Substitutions in a nanobody directed at a chemoreceptor zinc-binding domain

The target was a chemoreceptor zinc-binding domain-containing protein from a Bryobacteraceae bacterium.

Target sequence: MDAKVMAKRSELVSMVRRAISSHIRWRAYAQGLVAGVPVTEDKLPVAHTECRFGKWYFGEGMSAFGHLQIFKDIQGPHETLHAVYAQIHELVSRQRLAEAEAKLAQLTAISRTLIEQLELLEAEVGSR

Starting nanobody, numbered sequentially along the chain: EVQLVESGGGLVQAGGSLRLSCVASGITLGGQTFAWYRQPPGNERDWVATIVTIGHVLADSVKGRFTVSRDNAKNTLYLQMNSLEPEDTATYYCWDFYNKIWGQGTLVTVSS

In silico complex, binder last:
């Protein structure tokens, strides 16, 4: 196996596992927001392109794996999750809690889809 | 039976506009999450937009040119496409996140 190929696969697996863990945490942060738990500054909304996974996804990740449908399928759920989290944060800051709670159910469904797709990507590349 | 049916595609010159519709039957749009995707000829499917209960998210490649909306009374999603470019040529699909169902697609061809 070419060392460069092994390094790219190892980088993908590491990035995918971190992305799964961090985006599970975003769901938990959203649950806390709706329950009235204040967020610290490091849990404030961030653009999908500016999280650690997003920087990799639109950079080196896209160059190496952008030809794979399962890789491209990550973009929609990932961007949507970040946008909906920001919407929940905004609604809570304006005391629109019933609307924030309704969006939390949507965030949960989007998070499941994102994590399932990340797991498929890990399996596809990890088996190569 | 749950179905999504896209329409409104066609041939348009660069710089032109089209409005696509996605009519849902057997499901209610309200309270659900849907998306628009497109597949250029001979290429992989790209995400275009997600429509949530309140608001939407657009892919960067279409921001400023495309808008999305829904009419819950007509159970219809819309994709308004302005300032079309040849690179927007694709079959456009709507996608139901909950039921994991695609529509059949509507072809948009943008010529120079």
């Amino acid at each position: 196996m070419d060392a460069k190929v092994m390094a790219k696969r190892s980088e993908l697996v590491s990035m995918v596992r971190r992305a799964i863990s961090s985006h599970i945490r975003w769901r938990a942060y959203a649950q806390g927001l709706v329950a009235g738990v204040p967020v610290t500054e490091d849990k404030l909304p961030v653009a999908h392109t500016e999280c650690r996974f997003g920087k990799w996804y639109f950079g080196e990740g896209m160059s190496a794996f952008g030809h794979l449908q399962i890789f491209k399928d990550i973009q929609g759920p990932h961007e949507t999750l970040h946008a909906v989290y920001a919407q929940i944060h905004e609604l809570v800051s304006r005391q629109r809690l019933a609307e924030a709670e309704a969006k939390l159910a949507q965030l949960t469904a989007i998070s499941r889809t994102l994590i399932e797709q990340l797991e498929l990507l890990e399996a596809e590349v990890g088996s190569r | 039976e749950v179905q999504l049916v896209e329409s409104g595609g066609g041939l348009v010159q660069a710089g032109g506009s089209l409005r696509l519709s996605c009519v849902a039957s057997g499901i209610t749009l309200g309270g659900q999450t849907f998306a628009w995707y497109r597949q250029p000829p001979g290429n992989e499917r790209d995400w275009v937009a997600t429509i949530v209960t309140i608001g939407h998210v657009l892919a960067d490649s279409v921001k400023g040119r495309f808008t999305v909306s829904r009419d819950n009374a007509k159970n219809t999603l819309y994709l308004q496409m302005n300032s079309l470019e040849p690179e927007d040529t694709a079959t456009y699909y709507c996608w139901d996140f909950y039921n994991k169902i695609w529509g059949q697609g509507t072809l948009v061809t943008v010529s120079s």

All structures and effects on binding were computed, and none was measured.

Step 1. p.Thr50His was made in CDR2 of the starting nanobody, which had no reliably modelled binding position and so no assignable contacts. Against the target, the His50 form was predicted to perform worse than this first incumbent. It could not be placed reliably either, leaving no structural explanation.

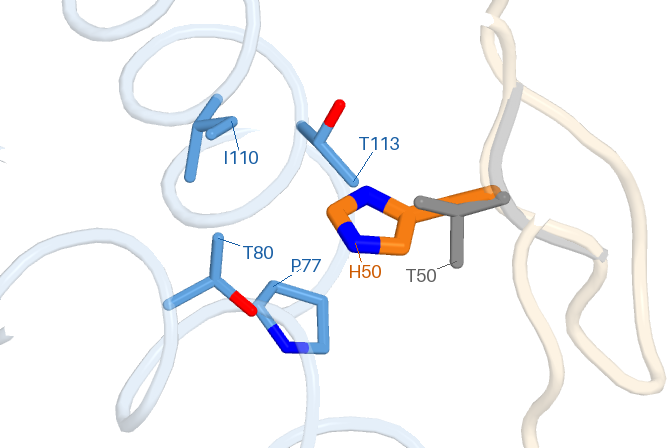
p.Thr50His near target Pro77, Thr80, Ile110 and Thr113, with the old binder laid onto the new pose (old side chain gray, new side chain orange, target residues blue). These views use one predicted model apiece and draw its polar contacts as dashes; some don't hold up in repeat predictions, and the text doesn't count them.

Step 2. p.Phe97Pro replaced a CDR3 aromatic residue with no established contacts. The substitution was expected to lower affinity for the target, and the binding position remained uncertain. Proline restricts the backbone and lacks an amide hydrogen, which may have distorted the loop.

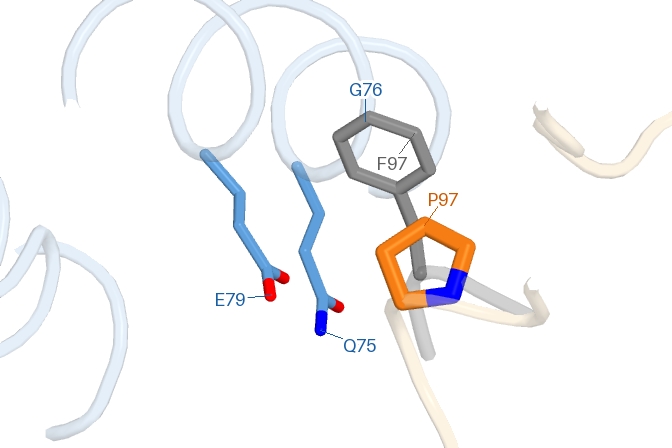
p.Phe97Pro near target Gln75, Gly76 and Glu79, with the old binder laid onto the new pose.

Step 3. p.Thr33Ile/p.Thr53Asp changed threonines in CDR1 and CDR2, neither with a known partner on the target. Adding the pair was predicted to make binding much tighter, and the variant became the incumbent. Ile33 packed against target Gln106 and Ile110, and Asp53 also lay against Gln106. A larger nonpolar side chain plausibly suited the helical surface around Ile110, although this step could not separate the two contributions.

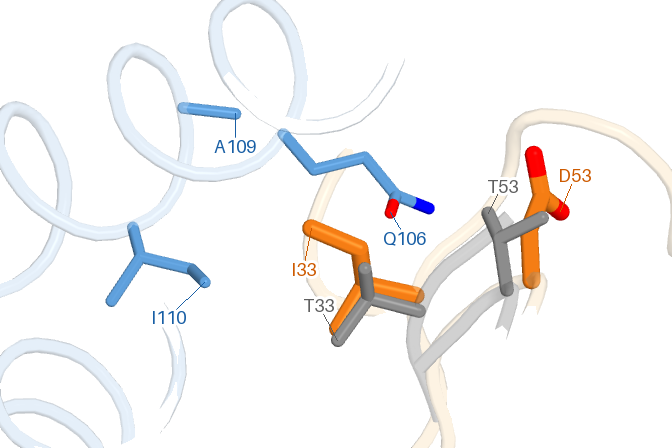
p.Thr33Ile/p.Thr53Asp with target Gln106, Ala109 and Ile110.

Step 4. p.Ile33Arg altered the CDR1 residue resting on target Gln106 and Ile110. The Arg33 form was predicted to perform far worse than the incumbent. The complex no longer had a dependable arrangement, probably because a long, charged side chain fitted poorly on a largely nonpolar patch.

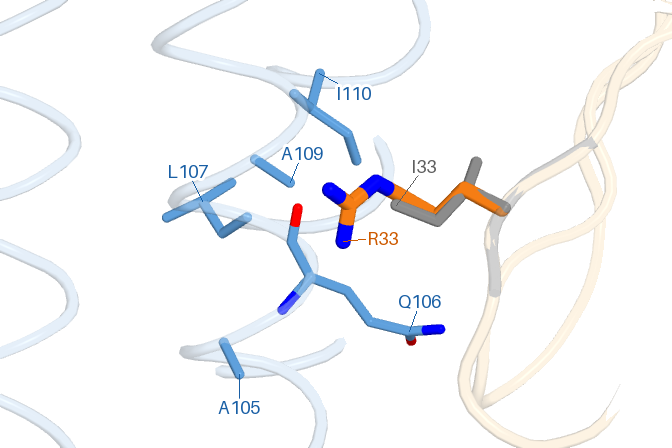
p.Ile33Arg near target Ala105, Gln106, Leu107, Ala109 and Ile110, with the variant laid onto the earlier design's pose.

Step 5. p.Tyr98Met replaced a CDR3 tyrosine that packed against target Ala109. It was expected to leave affinity essentially intact and was not retained. Met98 kept the contact, and binder Asp53 gained a hydrogen bond to target Gln106. Covering the small alanine apparently did not require an aromatic ring.

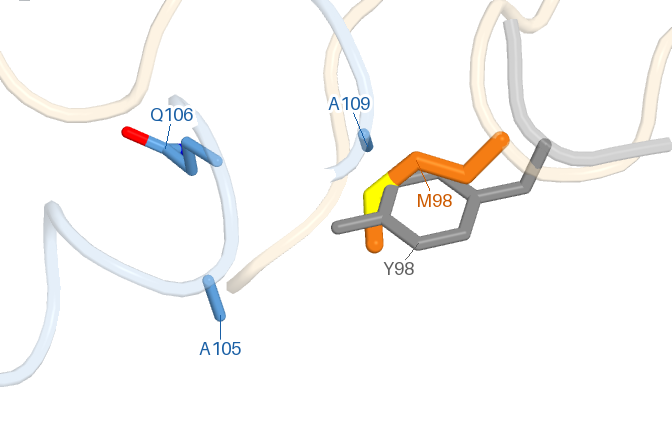
p.Tyr98Met with target Ala105, Gln106 and Ala109.

Step 6. p.Phe97Met exchanged the CDR3 ring lying against target Thr113 for an unbranched side chain. Adding it was predicted to make binding tighter, and it was carried forward. Met97 contacted target Ile110 as well as Thr113. Its flexibility probably let it follow the helix surface more closely than the rigid ring had.

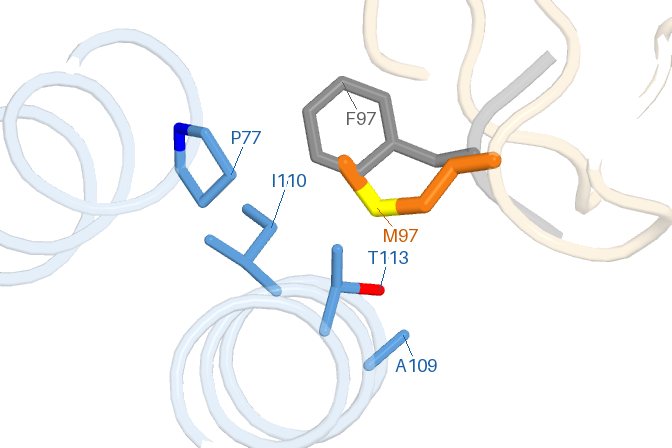
p.Phe97Met with target Pro77, Ala109, Ile110 and Thr113.

Step 7. p.Tyr98Thr shortened the CDR3 side chain that covered target Ala109. In the model, the Thr98 form performed on a par with the incumbent, which was kept. Thr98 made no persistent contact with the target, suggesting that packing from this position contributed little.

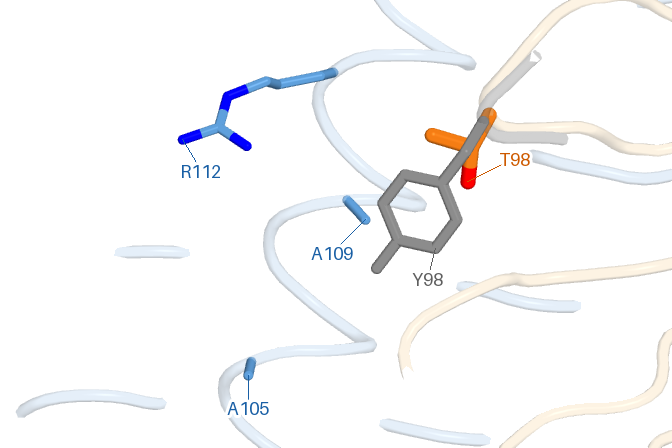
p.Tyr98Thr with target Ala105, Ala109 and Arg112.

Step 8. p.Leu58Ile/p.Met97Ile changed a CDR2 residue that grazed target Glu79 and the CDR3 residue packed against target Ile110 and Thr113. The pair was expected to lower affinity sharply. No reliable binding position remained. Isoleucine branches next to the backbone and may have fitted poorly where methionine could bend, but the change at position 58 could also have been responsible.

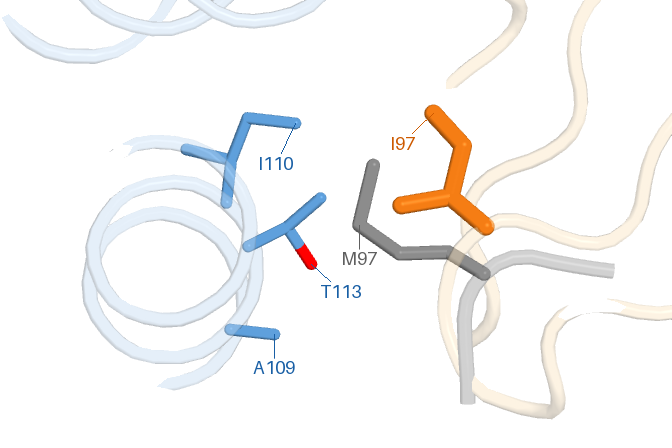
p.Met97Ile with target Ala109, Ile110 and Thr113.

Step 9. p.Thr50Gln replaced a CDR2 threonine that both packed against target Thr80 and hydrogen-bonded to it. Adding it was predicted to make binding much weaker. Gln50 still touched Thr80, but the hydrogen bond was gone. The longer, flexible side chain probably held its polar group in the wrong place for that partner.

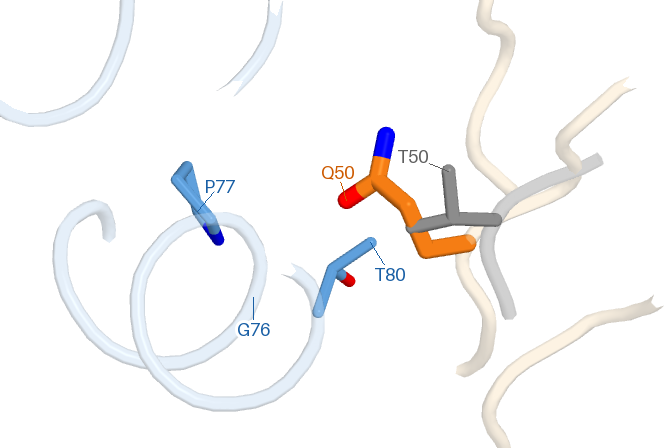
p.Thr50Gln with target Gly76, Pro77 and Thr80.

Step 10. p.Asp53Asn/p.Tyr98Trp altered Asp53 in CDR2, which packed against target Gln106 and shared a backbone hydrogen bond with it, and Tyr98 in CDR3, which lay on target Ala109. The double variant was predicted to perform about as well as the incumbent and was not adopted. Asn53 only brushed Gln106, while Trp98 rested on target Arg112 instead of Ala109. Both positions appeared tolerant, although opposing effects could have cancelled.

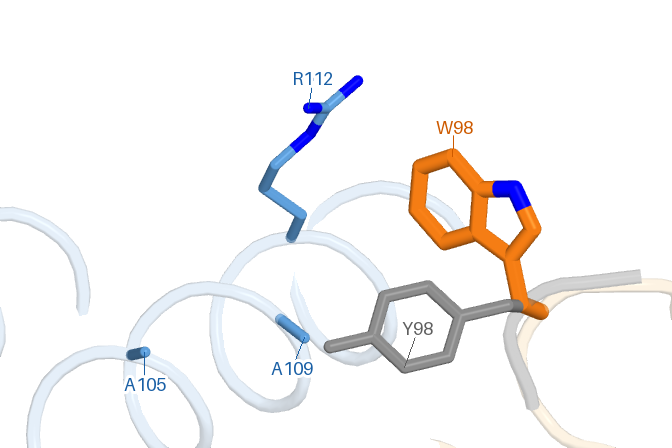
p.Tyr98Trp with target Ala105, Ala109 and Arg112.

Step 11. p.Trp95Asn removed a large ring at the base of CDR3 that made only slight contact with target Thr113. It was expected to lower affinity. Asn95 had no lasting target contact. Binder Ile33 gained target Ala109, and binder Met97 moved from target Ile110 to Pro77. The small direct contact hardly explained the loss, so the tryptophan may also have supported the surrounding loop.

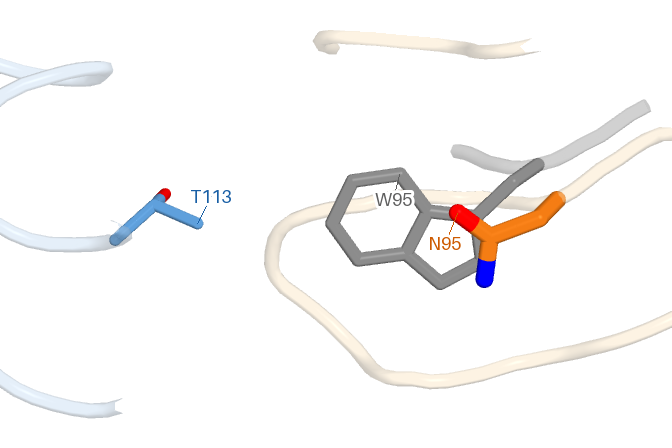
p.Trp95Asn with target Thr113.

Step 12. p.Ile33Asn/p.Leu58Met changed the CDR1 residue packed against target Gln106 and Ile110, along with the CDR2 residue at the edge of target Glu79. Adding both was predicted to make binding much weaker. The nanobody could no longer be placed with confidence. A polar amide facing Ile110 was a plausible cause, though the pair did not isolate it.

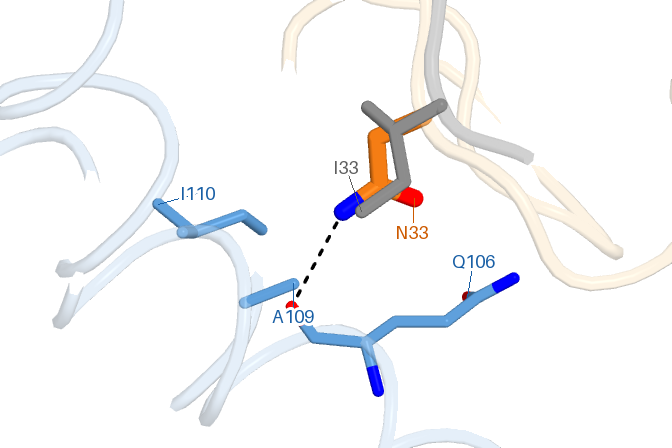
p.Ile33Asn with target Gln106, Ala109 and Ile110.

Step 13. p.Thr50Gly removed the CDR2 side chain that touched and hydrogen-bonded to target Thr80. The Gly50 form was predicted to perform far worse than the incumbent. Its binding position was undefined. Glycine could supply neither packing nor a side-chain hydrogen bond, and it may also have loosened the backbone.

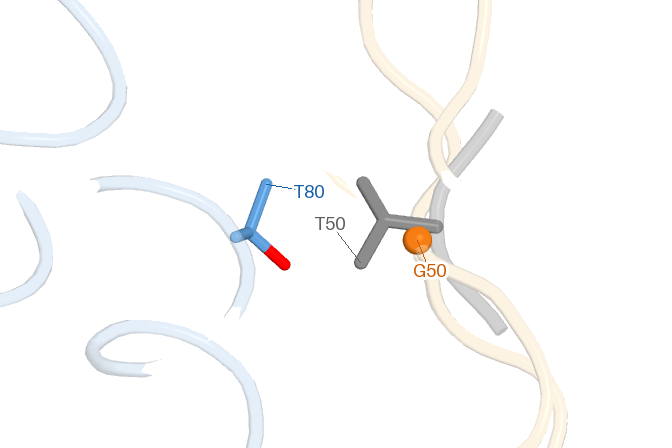
p.Thr50Gly with target Thr80.

Step 14. p.Ile33Leu/p.Asp53Asn made conservative changes to Ile33, which lay on target Gln106 and Ile110, and Asp53, which met Gln106 through packing and a backbone hydrogen bond. The pair was expected to leave affinity intact, and the incumbent stood. Leu33 kept the isoleucine's contacts and added target Ala109. Asn53 preserved the aspartate's interactions, while binder Val52 lost touch with Gln106. Position 33 thus appeared to accept another aliphatic residue of the same size, and position 53 seemed not to need a charge.

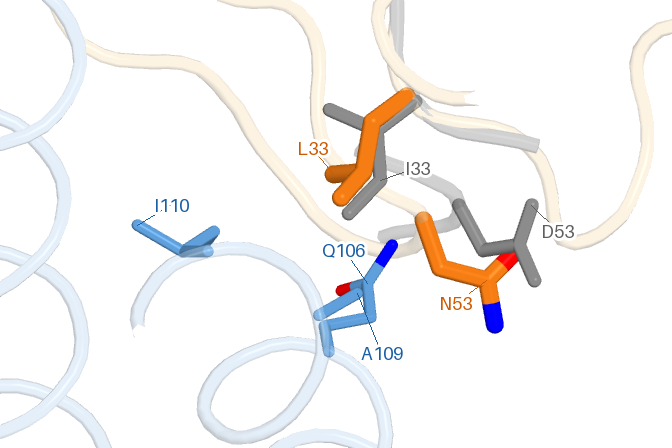
p.Ile33Leu/p.Asp53Asn with target Gln106, Ala109 and Ile110.

Step 15. p.Ile33Asn alone replaced the CDR1 side chain covering target Gln106 and Ile110. Adding it was predicted to make binding much weaker. Asn33 made only glancing contact with target Gln106, Ala109 and Ile110. This substitution was therefore sufficient to account for the loss in step 12. Because asparagine resembles leucine in shape, its polarity was the likely problem.

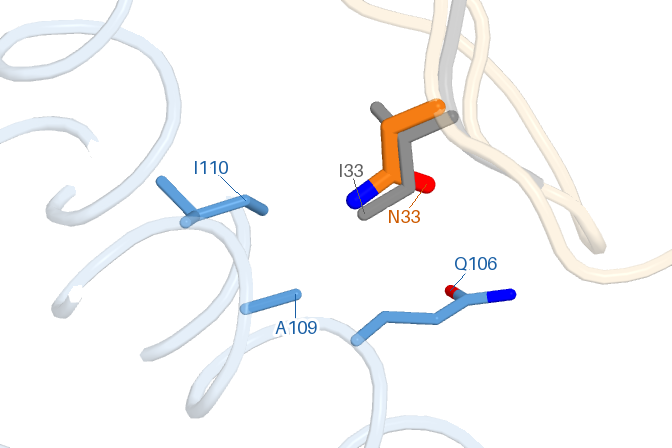
p.Ile33Asn with target Gln106, Ala109 and Ile110.

Step 16. p.Val57Phe enlarged a CDR2 residue that packed against target Thr80 and Ala83. The Phe57 form was predicted to fare far worse than the incumbent. No trustworthy arrangement of the complex was obtained. Valine probably already filled the space against the helix, leaving no room for a phenyl ring.

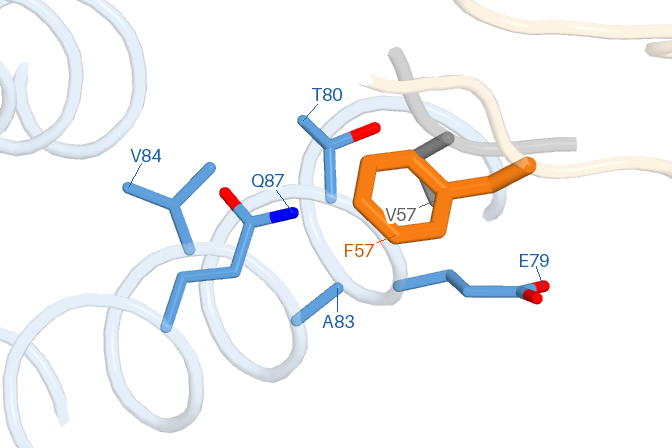
p.Val57Phe with target Glu79, Thr80, Ala83, Val84 and Gln87.

Step 17. p.Thr50His was repeated in the current incumbent, where Thr50 of CDR2 packed against and hydrogen-bonded to target Thr80. This time it was expected to leave affinity about unchanged, and it was not retained. His50 kept both interactions and also reached target Gly76 and Pro77, while binder Gly55 gained a backbone hydrogen bond to target Gln87. Set beside glutamine and glycine, this suggested that the hydrogen bond to Thr80 mattered more than size. The contrast with step 1 indicated that the effect depended on the rest of the nanobody.

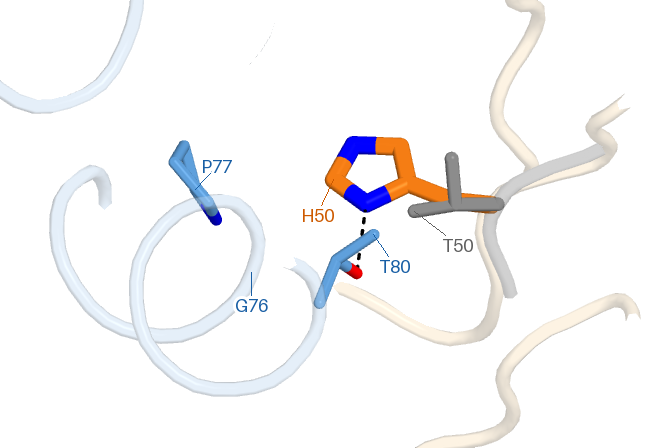
p.Thr50His with target Gly76, Pro77 and Thr80.

Step 18. p.Ile33Val/p.Leu58Gly trimmed the CDR1 residue on target Gln106 and Ile110 and the CDR2 residue skimming target Glu79. Adding the pair was predicted to make binding weaker. Both positions kept their contacts, and target Gln106 gained a backbone hydrogen bond with binder Gln32 and a hydrogen bond with binder Asp53. The contacts therefore did not explain the decline. Less nonpolar bulk at position 33 or a more mobile backbone at position 58 could have contributed.

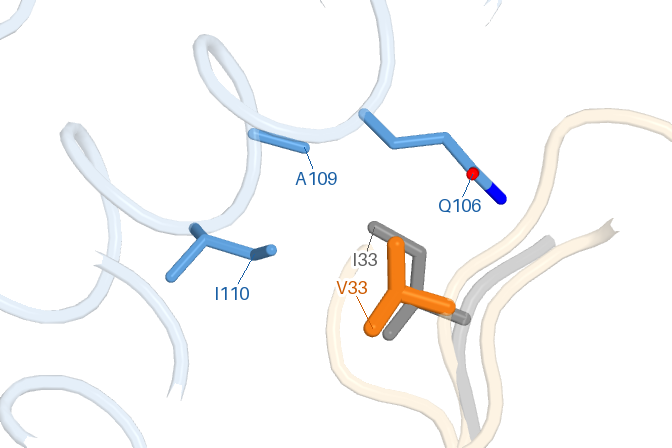
p.Ile33Val with target Gln106, Ala109 and Ile110.

Step 19. p.Lys100Asn replaced a CDR3 lysine that formed a salt bridge with target Glu116. The Asn100 form was predicted to perform better than the incumbent and replaced it. Asn100 only grazed target Gln117. Elsewhere, framework Tyr37 of the binder gained packing against target Asp73 and hydrogen bonds to the backbone of Asp73 and Gly76. Binder Asp53 lost its packing on target Gln106, and binder Met97 lost target Ile110. Giving up the salt bridge may have let the nanobody settle into a position that engaged its framework more fully.

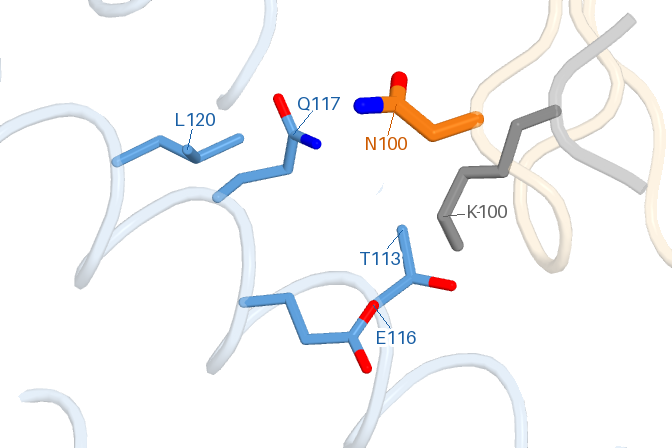
p.Lys100Asn with target Thr113, Glu116, Gln117 and Leu120.

The best design overall carried p.Thr33Ile/p.Thr53Asp/p.Phe97Met/p.Lys100Asn. It was predicted to bind far better than the starting nanobody, and its interface was modelled with confidence.

Final sequence: EVQLVESGGGLVQAGGSLRLSCVASGITLGGQIFAWYRQPPGNERDWVATIVDIGHVLADSVKGRFTVSRDNAKNTLYLQMNSLEPEDTATYYCWDMYNNIWGQGTLVTVSS

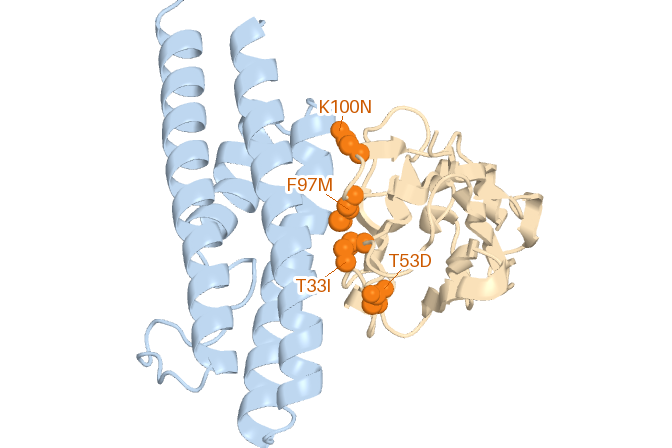
The whole final complex, with the target in pale blue, the binder in pale orange and the side chains that differ from the start as orange spheres.

On this largely helical site, the predictions favored an aliphatic residue, isoleucine or leucine, at binder position 33 against target Gln106 and Ile110. They favored threonine or histidine at position 50, hydrogen-bonded to target Thr80, and a compact valine at position 57 against target Ala83. In CDR3 they favored a flexible methionine at position 97 and tryptophan at position 95, both finally resting on target Pro77 and Thr113, and asparagine over lysine at position 100. Position 53 accepted aspartate or asparagine, and position 98 tolerated widely differing side chains.

The framework also carried part of the modelled interface, although it was never varied. Binder Arg45 and Asp46 formed salt bridges with target Asp73 and Lys72, respectively. Binder Tyr37 and Trp102 packed against target Asp73, and binder Trp47 covered target Gln75, Gly76 and Glu79. Binder Asp60 remained close to the like charge of target Glu79.

The predictions disfavored arginine or asparagine at binder position 33, glutamine or glycine at 50, a bulky ring at 57 and asparagine at 95. Proline at 97 fared poorly in the starting background. Isoleucine at 97, valine at 33 and all replacements of Leu58 appeared only in unfavorable pairs, so their individual effects remained unresolved.